# An antibody Fv against a Porphyromonadaceae DUF4248 protein

The Fv covers a mostly helical surface of a DUF4248 domain-containing protein from Porphyromonadaceae, where charged side chains border a hydrophobic patch. Every structure here is modelled, and every verdict on binding is a prediction drawn from those models, not a measurement.

Target: MRTMKTPTQASCEVPPLEFRAYAVKELATLYFPHCEPGYAGRCLRRLIRRDPELLRQLQERGYRTRAHYLPPVAVQVLLEHLGTPQDFYEILRKS

Starting Fv: VH: QVQLVESGGGVAQPGRSLRLSCAASGFAFDTRGMHWVRQAPGKGLEWVAGINHDGSEKYYTDSVKGRFTISRDNSRSTLYLDINSLRAEDTAVYYCARTKNMTAPATLGLWGLGTLVTVSS VL: DIQVTQSPSSLSAFVGDRVTITCRASQGIGNRLNWYQQKPGRAPKLLISSATNLQRGVPSRFTASGSGTHFTLTISSLQPEDFATYYCQQDYDHSNPAFGGGTKVDIK

Folding the sequences together gives this model.
Amino acid sequence: MRTMKTPTQASCEVPPLEFRAYAVKELATLYFPHCEPGYAGRCLRRLIRRDPELLRQLQERGYRTRAHYLPPVAVQVLLEHLGTPQDFYEILRKS
Amino acid sequence: QVQLVESGGGVAQPGRSLRLSCAASGFAFDTRGMHWVRQAPGKGLEWVAGINHDGSEKYYTDSVKGRFTISRDNSRSTLYLDINSLRAEDTAVYYCARTKNMTAPATLGLWGLGTLVTVSS
Amino acid sequence: DIQVTQSPSSLSAFVGDRVTITCRASQGIGNRLNWYQQKPGRAPKLLISSATNLQRGVPSRFTASGSGTHFTLTISSLQPEDFATYYCQQDYDHSNPAFGGGTKVDIK
Repeated sequence: MRTMKTPTQASCEVPPLEFRAYAVKELATLYFPHCEPGYAGRCLRRLIRRDPELLRQLQERGYRTRAHYLPPVAVQVLLEHLGTPQDFYEILRKS
Repeated sequence: QVQLVESGGGVAQPGRSLRLSCAASGFAFDTRGMHWVRQAPGKGLEWVAGINHDGSEKYYTDSVKGRFTISRDNSRSTLYLDINSLRAEDTAVYYCARTKNMTAPATLGLWGLGTLVTVSS
Repeated sequence: DIQVTQSPSSLSAFVGDRVTITCRASQGIGNRLNWYQQKPGRAPKLLISSATNLQRGVPSRFTASGSGTHFTLTISSLQPEDFATYYCQQDYDHSNPAFGGGTKVDIK
């Protein structure tokens, strides 16, 4: 039902991902919107590092440890694995 | 390599109990919802139970409520199904399944090979 | 509870035929309908998610459409390896993500 969500003042709306390169910190702040950007970046890197399936798929698309940017195809892998930032935020908000 | 391996099936008498296990490897187990789906011989798929990533939400099909308990041990990357008060209609292959991604609650993207439970007198 | 009903329950077709399988939901479920393929003696495999999204590695002859209460899975040119049973599944209500009854596809 993620495509049926209506923008409201009752919930934080996280922007949809565009098909482009993202800085790791930029992408991380979309997935962890209430964290300081440096901390959000560390959270995203930890999430990637601890998941062998995700790490392998990202590495196949040019991700390297300590990369500052993700190419569009790697961003797509994150989208497929994590879901949209909005859906991910909704899960974090309820936890 | 990413995989799910079920175990614990076998032959049991009505009224007895079994524990099914599903060992997960190759991915971050604690980020995914997990489900049990069964298939009686010659029949279709029946969703049985589901559990979210941290075990705080558990769901069951009506025919198994009160008899089956789904649980997970994230430190051991293992999903369980405790089947109590076995009935003949519980005879089935039991599949372990993982959600497609971290935000899909019940889209089942990865499946094990199943373990057979046979309930006979 | 949300029921999903598949039709037909079985069909036979020749290699190269166009095959369409229908799934109907008892209430509106948006795009929350998934399709699975199960070959004899094998575990199910996710083919289509969210009504229309073809999974990685699934041949392009598989397509799906629908929203609300009416959904279809189409195989544009049936191949011998498509001999299987196909299941739809709603996940709109994730507390009871029910499967349809299945459609067995036999190749003549």

Numbering is sequential along each chain, with no antibody scheme applied. Binder residues are marked heavy or light, and the rest belong to the target. Each trial edits the parent, the best design so far.

## The CDR-H1 and CDR-H3 face

The first trial combines heavy G26I, D30Y, T31N and N101G. Heavy Gly26 makes a backbone hydrogen bond with Glu53, heavy Asp30 pairs with Arg50, and heavy Thr31 grazes Arg50 and Asp51. Heavy Asn101 hydrogen-bonds to the Glu80 backbone and rests on His81. With these edits, the parent is predicted to remain by far the better binder. The variant has no reliable placement, perhaps because it gives up both a salt bridge and a side-chain hydrogen bond.

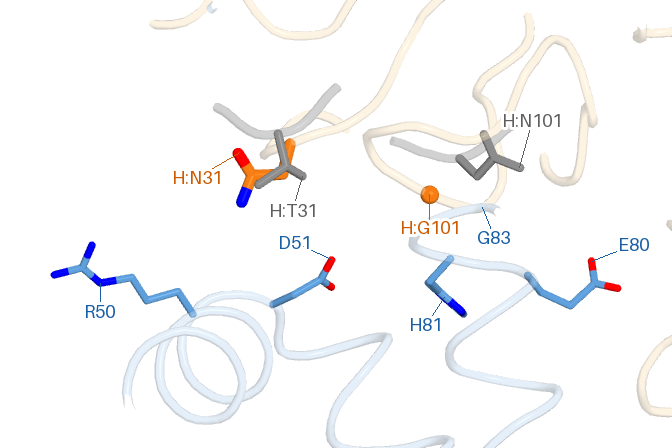
Heavy N101G and T31N near Arg50, Asp51, Glu80 and His81, with old side chains gray, new ones orange and target residues blue. The close-ups each come from a single predicted structure, whose polar contacts are dashed; the discussion ignores those that don't recur across predictions.

Next come heavy F27Y and R32I with light G30F and R32Q. Heavy Phe27 brushes Asp51, Pro52 and Glu53, while heavy Arg32 pairs with Glu53 and hydrogen-bonds to His81. Neither light residue holds a contact. The change seems to hurt predicted binding badly, and no dependable pose emerges. Losing the arginine that links two parts of the site is a plausible cause.

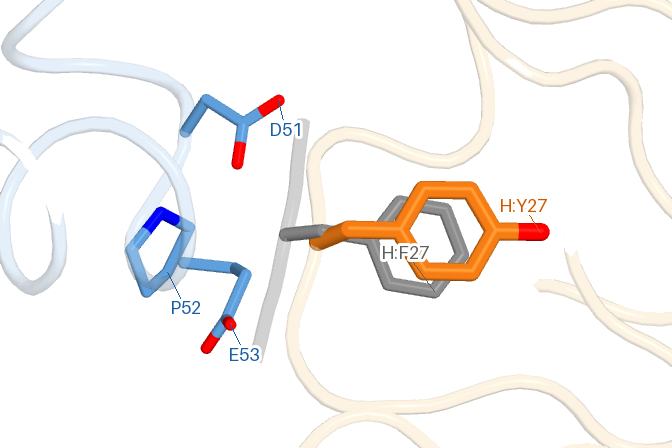
Heavy F27Y beside Asp51, Pro52 and Glu53.

Heavy M102V is tried with light Y92L. Heavy Met102 lies against Leu47, Leu82 and Phe88 and bonds backbone to backbone with His81; light Tyr92 makes no lasting contact. Predicted outcome: likely tighter than the parent, so both edits carry forward. Heavy Val102 keeps the backbone bond and packs against His81, Leu82 and Phe88, while light Leu92 stays clear. A compact, branched side chain may fit the patch with less flexibility to lose, though the edits are not separated.

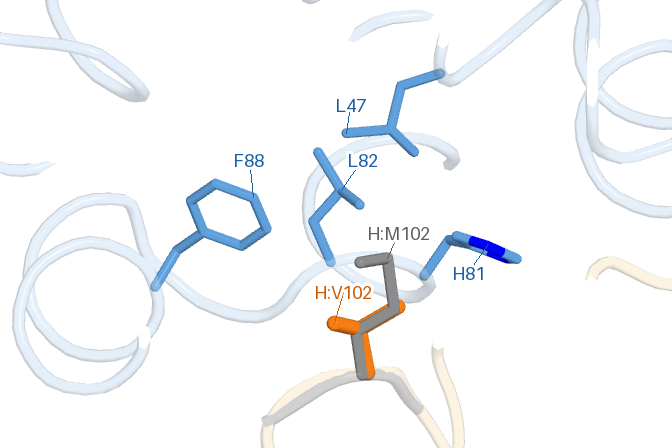
Heavy M102V among Leu47, His81, Leu82 and Phe88.

Heavy T31L and T103V come with light R32Y and H94Y. Heavy Thr31 only grazes the target, and neither light residue engages it. Heavy Thr103 hydrogen-bonds to the Leu82 backbone and sits against Gly83, Asp87, Phe88 and Ile91. Once these go in, the parent is predicted to be outperformed, and all four are kept. The pose shifts: heavy Leu31 reaches Leu47, and heavy Val103 lacks the hydrogen bond but still meets Gly83, Asp87 and Ile91. Light Tyr94 packs on Thr3 and Met4, and light Tyr32 skims Gln9. Added nonpolar contact may outweigh the lost bond.

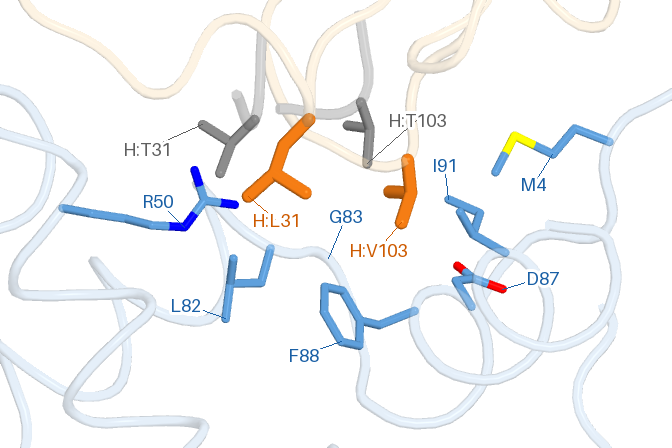
Heavy T103V and T31L with Arg50, Leu82, Gly83, Asp87, Phe88 and Ile91.

Heavy R32Y and N101T replace the arginine linking Glu53 to His81 and the asparagine bonded to the Glu80 backbone. The pair seems to weaken modelled binding sharply. Heavy Tyr32 hydrogen-bonds to Asp51 and His81, but the salt bridge is gone, and heavy Thr101 merely leans on His81. The pose moves, taking heavy Val2 and Gly26 off Glu53. New contacts with Arg50 and Pro52 apparently do not compensate.

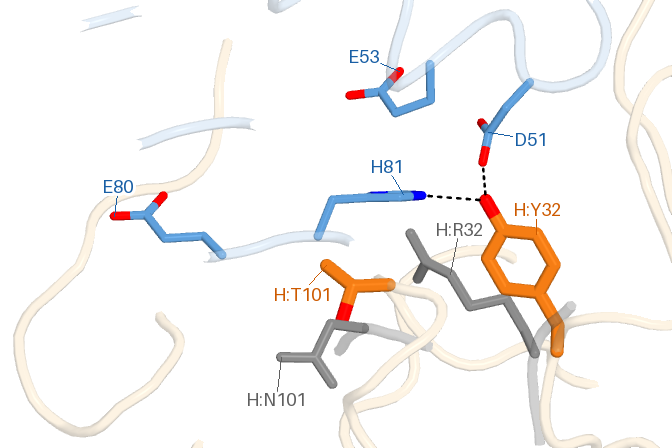
Heavy R32Y and N101T near Asp51, Glu53, Glu80 and His81.

Heavy R98I and N101L alter another salt-bridge partner of Glu53 and, again, the asparagine at Glu80. Computed outcome: likely far looser than the parent. The Fv finds no convincing pose, probably because hydrocarbon side chains can supply neither polar interaction.

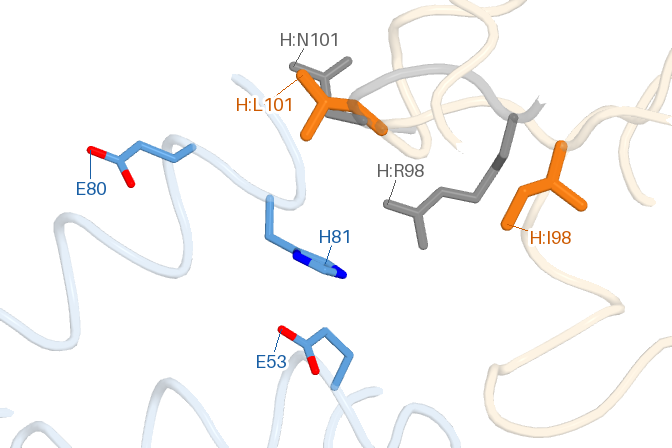
Heavy N101L and R98I near Glu53, Glu80 and His81.

The following trial makes heavy A28I, H53R, R98I and V102P. Heavy Ala28 rests on Asp51, heavy His53 brushes Ile91 and Ser95, heavy Arg98 pairs with Glu53, and heavy Val102 bonds to the His81 backbone within the hydrophobic patch. Against this set, the parent is expected to bind far better. Placement is again uncertain. The salt bridge is removed and proline has no backbone NH to donate, so either could contribute.

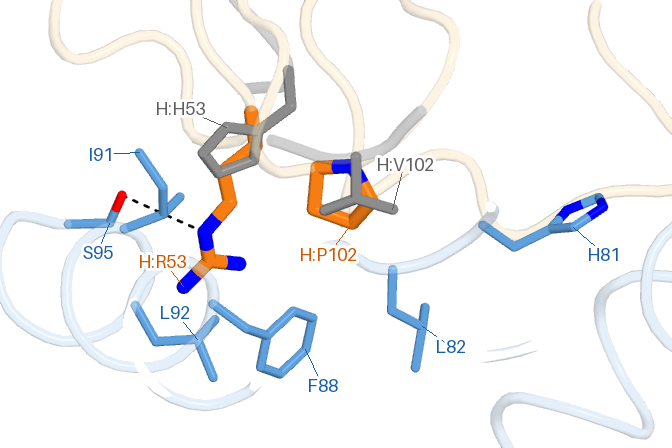
Heavy V102P and H53R with His81, Leu82, Phe88, Ile91 and Ser95.

## CDR-H2 and the rim of the site

Heavy D54I replaces an aspartate that just reaches Ser95. The edit seems to help predicted binding and joins the parent. Heavy Ile54 packs against Lys94 and Ser95, and the pose shifts. Heavy His53 now rests on Ile91 and hydrogen-bonds to its backbone, and heavy Glu57 pairs with Lys94, while heavy Val103 leaves Ile91 and light Tyr94 leaves Thr3. Isoleucine probably suits the hydrocarbon stem of the lysine, letting the loop settle against the target's C-terminal end.

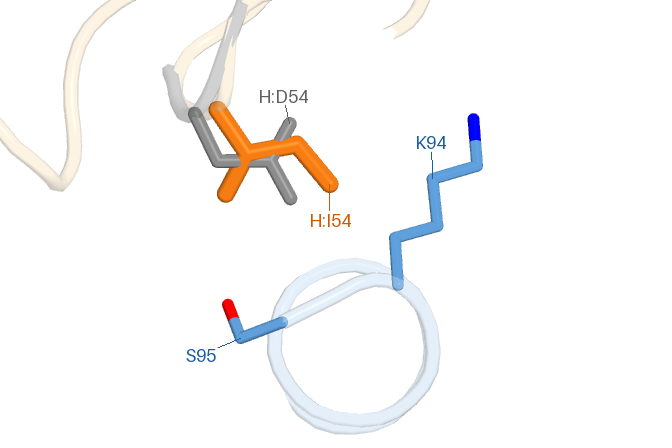
Heavy D54I beside Lys94 and Ser95.

Heavy G26A and light Y94F change the glycine bonded to the Glu53 backbone and a tyrosine now without a stable contact. Modelled outcome: likely on par with the parent, which stays. Heavy Ala26 preserves the bond, so a methyl group appears tolerable. Light Phe94 touches Thr3 to no evident benefit.

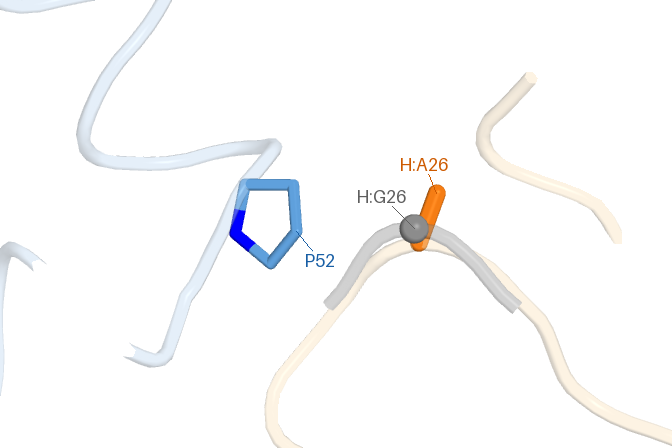
Heavy G26A near Pro52.

Heavy Y59K swaps a tyrosine that has no persistent partner. If it goes in, the parent is predicted to be matched, so it is not adopted. The lysine also stays off the target, which probably explains the tie.

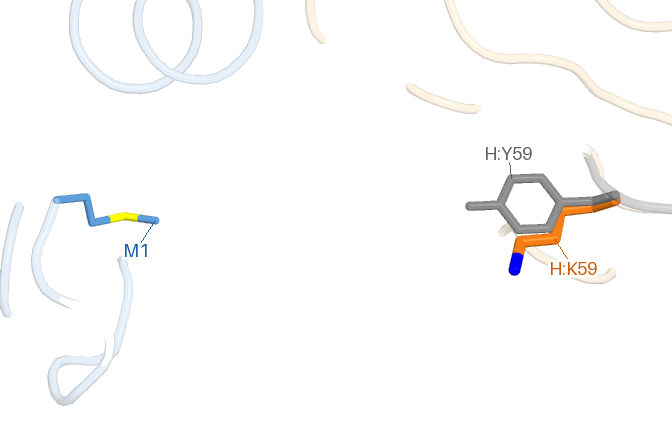
Heavy Y59K with Met1.

Heavy F27H and I54W change the ring that brushes Asp51, Pro52 and Glu53 and the isoleucine against Lys94 and Ser95. Together they seem to cost a great deal of predicted affinity. Heavy His27 keeps the same faint contacts, while heavy Trp54 lies on Ile91 and Ser95. Heavy His53 loses its hydrogen bonds to those residues, and heavy Val102 loses contact with Ile91. The bulky indole may crowd the loop, although the edit at heavy 27 could share the blame.

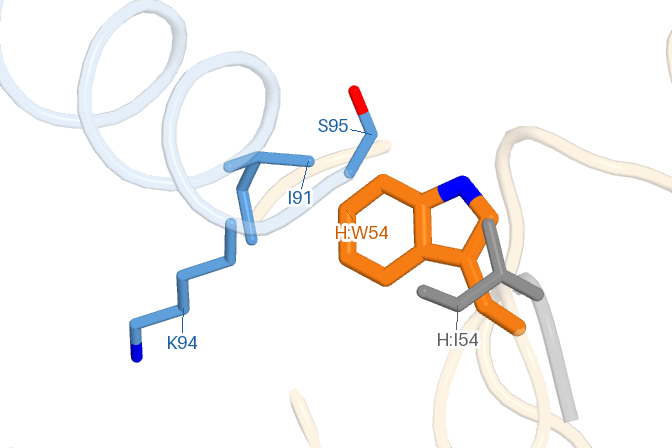
Heavy I54W with Ile91, Lys94 and Ser95.

## The heavy-chain loops and the neighbouring light chain

Heavy N101E alone replaces the amide that bonds to the Glu80 backbone and rests on His81. Predicted outcome: likely much looser than the parent. The glutamate only grazes Glu80, His81 and Gly83. Farther away, heavy His53 loses its bond to Ile91 and heavy Glu57 its bridge to Lys94. Like the glycine, threonine and leucine tried here, glutamate lacks asparagine's amide donor, and its charge may also repel Glu80.

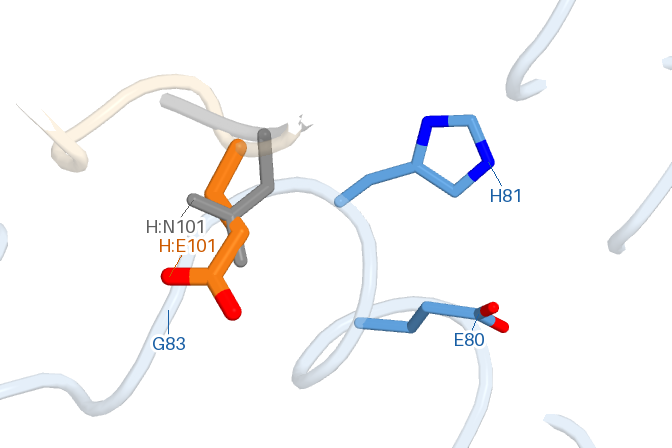
Heavy N101E beside Glu80, His81 and Gly83.

Heavy D30E, H53N and I54D are combined with light L92Y. Heavy Asp30 pairs with Arg50, heavy His53 and Ile54 hold Ile91, Lys94 and Ser95 between them, and light Leu92 is free. With these edits, the parent is predicted to stay the better binder. Heavy Glu30 keeps the salt bridge and light Tyr92 reaches Arg2, but heavy Asn53 and Asp54 make only glancing contact. The loosened CDR-H2 is the likely cause, consistent with the earlier gain from isoleucine.

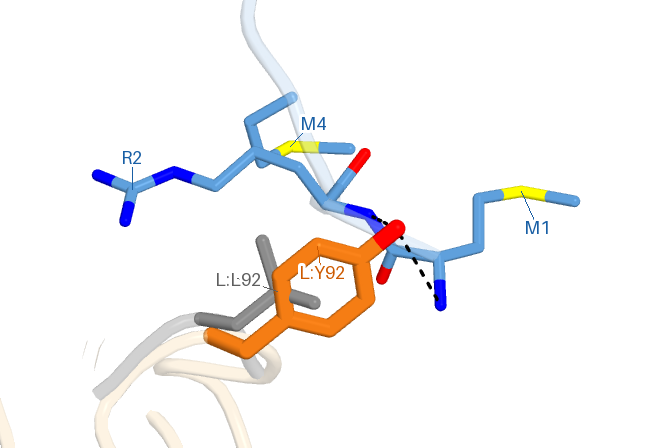
Light L92Y near Met1, Arg2 and Met4.

Light Y32K and L92R replace residues with no firm hold on the target. The change seems to do nothing to predicted binding and is left out. Neither new side chain finds a partner, so the added charge probably stays in solvent.

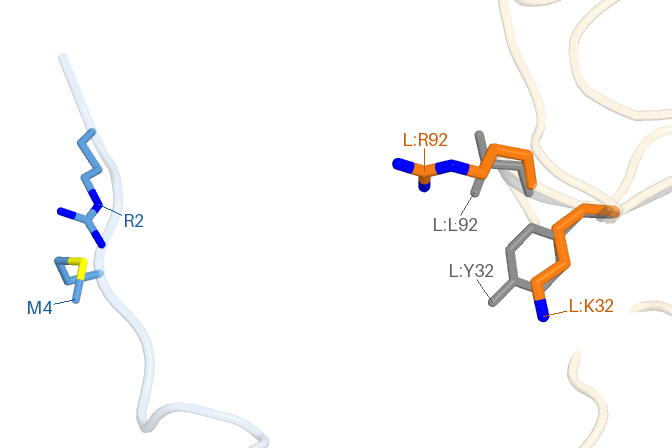
Light L92R and Y32K with Arg2 and Met4.

Light Y94F and S95R likewise alter residues without lasting contacts. Computed outcome: likely level with the parent, which is retained. Neither replacement engages the target, suggesting that this part of CDR-L3 contributes little.

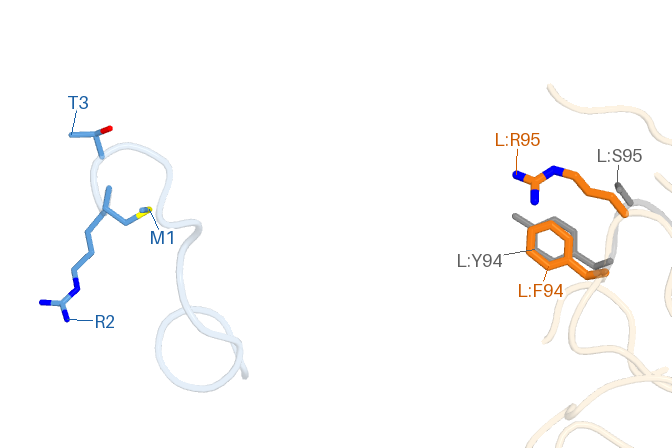
Light Y94F and S95R with Met1, Arg2 and Thr3.

Heavy G26A is paired with heavy P105A. The glycine bonds to the Glu53 backbone, and the proline has no steady partner. With both edits, the parent is expected to be matched, and it stays. Heavy Ala26 keeps the bond and heavy Ala105 skims Lys5. Heavy Tyr59 gains contact with Thr3, and light Tyr32 and Leu92 with Lys5, but these additions bring no predicted advantage.

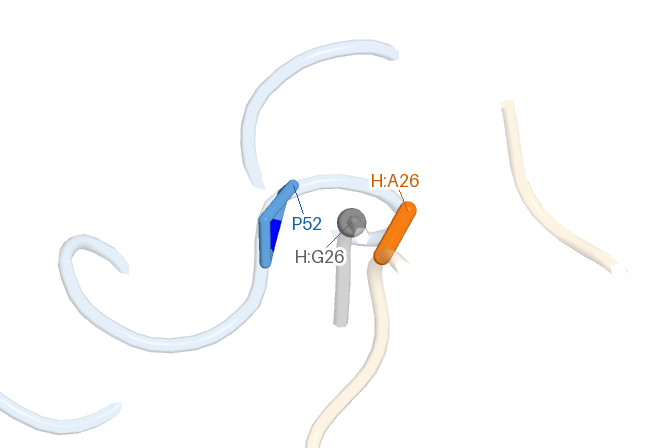
Heavy G26A beside Pro52.

## The whole interface

The best design carries heavy T31L, D54I, M102V and T103V with light R32Y, Y92L and H94Y. It is predicted to bind far better than the starting Fv, through a confidently modelled interface.

Final Fv: VH: QVQLVESGGGVAQPGRSLRLSCAASGFAFDLRGMHWVRQAPGKGLEWVAGINHIGSEKYYTDSVKGRFTISRDNSRSTLYLDINSLRAEDTAVYYCARTKNVVAPATLGLWGLGTLVTVSS VL: DIQVTQSPSSLSAFVGDRVTITCRASQGIGNYLNWYQQKPGRAPKLLISSATNLQRGVPSRFTASGSGTHFTLTISSLQPEDFATYYCQQDLDYSNPAFGGGTKVDIK

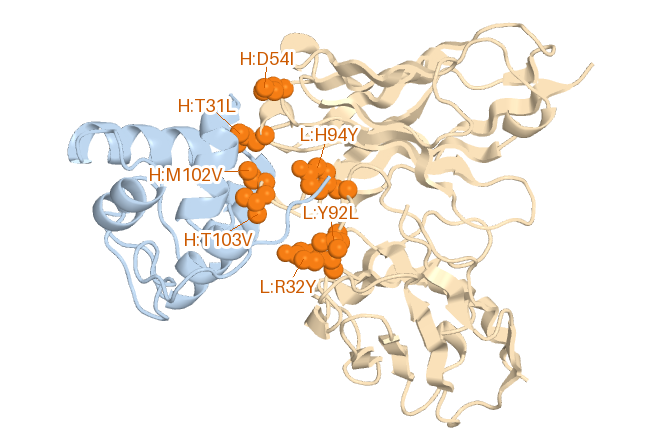
The final complex, with the target pale blue, the binder pale orange and side chains that differ from the start as orange spheres.

The predictions favor a polar framework around compact hydrophobic contacts, supplied mostly by the heavy chain. Heavy Arg32 and Arg98 meet Glu53, an acid at heavy 30 meets Arg50, and heavy Asn101 bonds to the Glu80 backbone. Light Arg56 also pairs with Glu80, though it is untested and lies near the like-charged Arg61.

Aliphatic side chains are favored beside these: leucine at heavy 31 against Leu47, and valines at heavy 102 and 103 over the patch around Leu82. Heavy Ile54, the only gain shown by a lone edit, covers Lys94 and Ser95, supported by heavy His53 and Glu57.

The models argue against replacing heavy Asn101 or placing aspartate at heavy 54. From combined edits only, they also caution against removing either heavy-chain arginine at Glu53, or using proline at heavy 102 or tryptophan at heavy 54. Extra contact with the target's N-terminal segment offers no clear predicted gain by itself.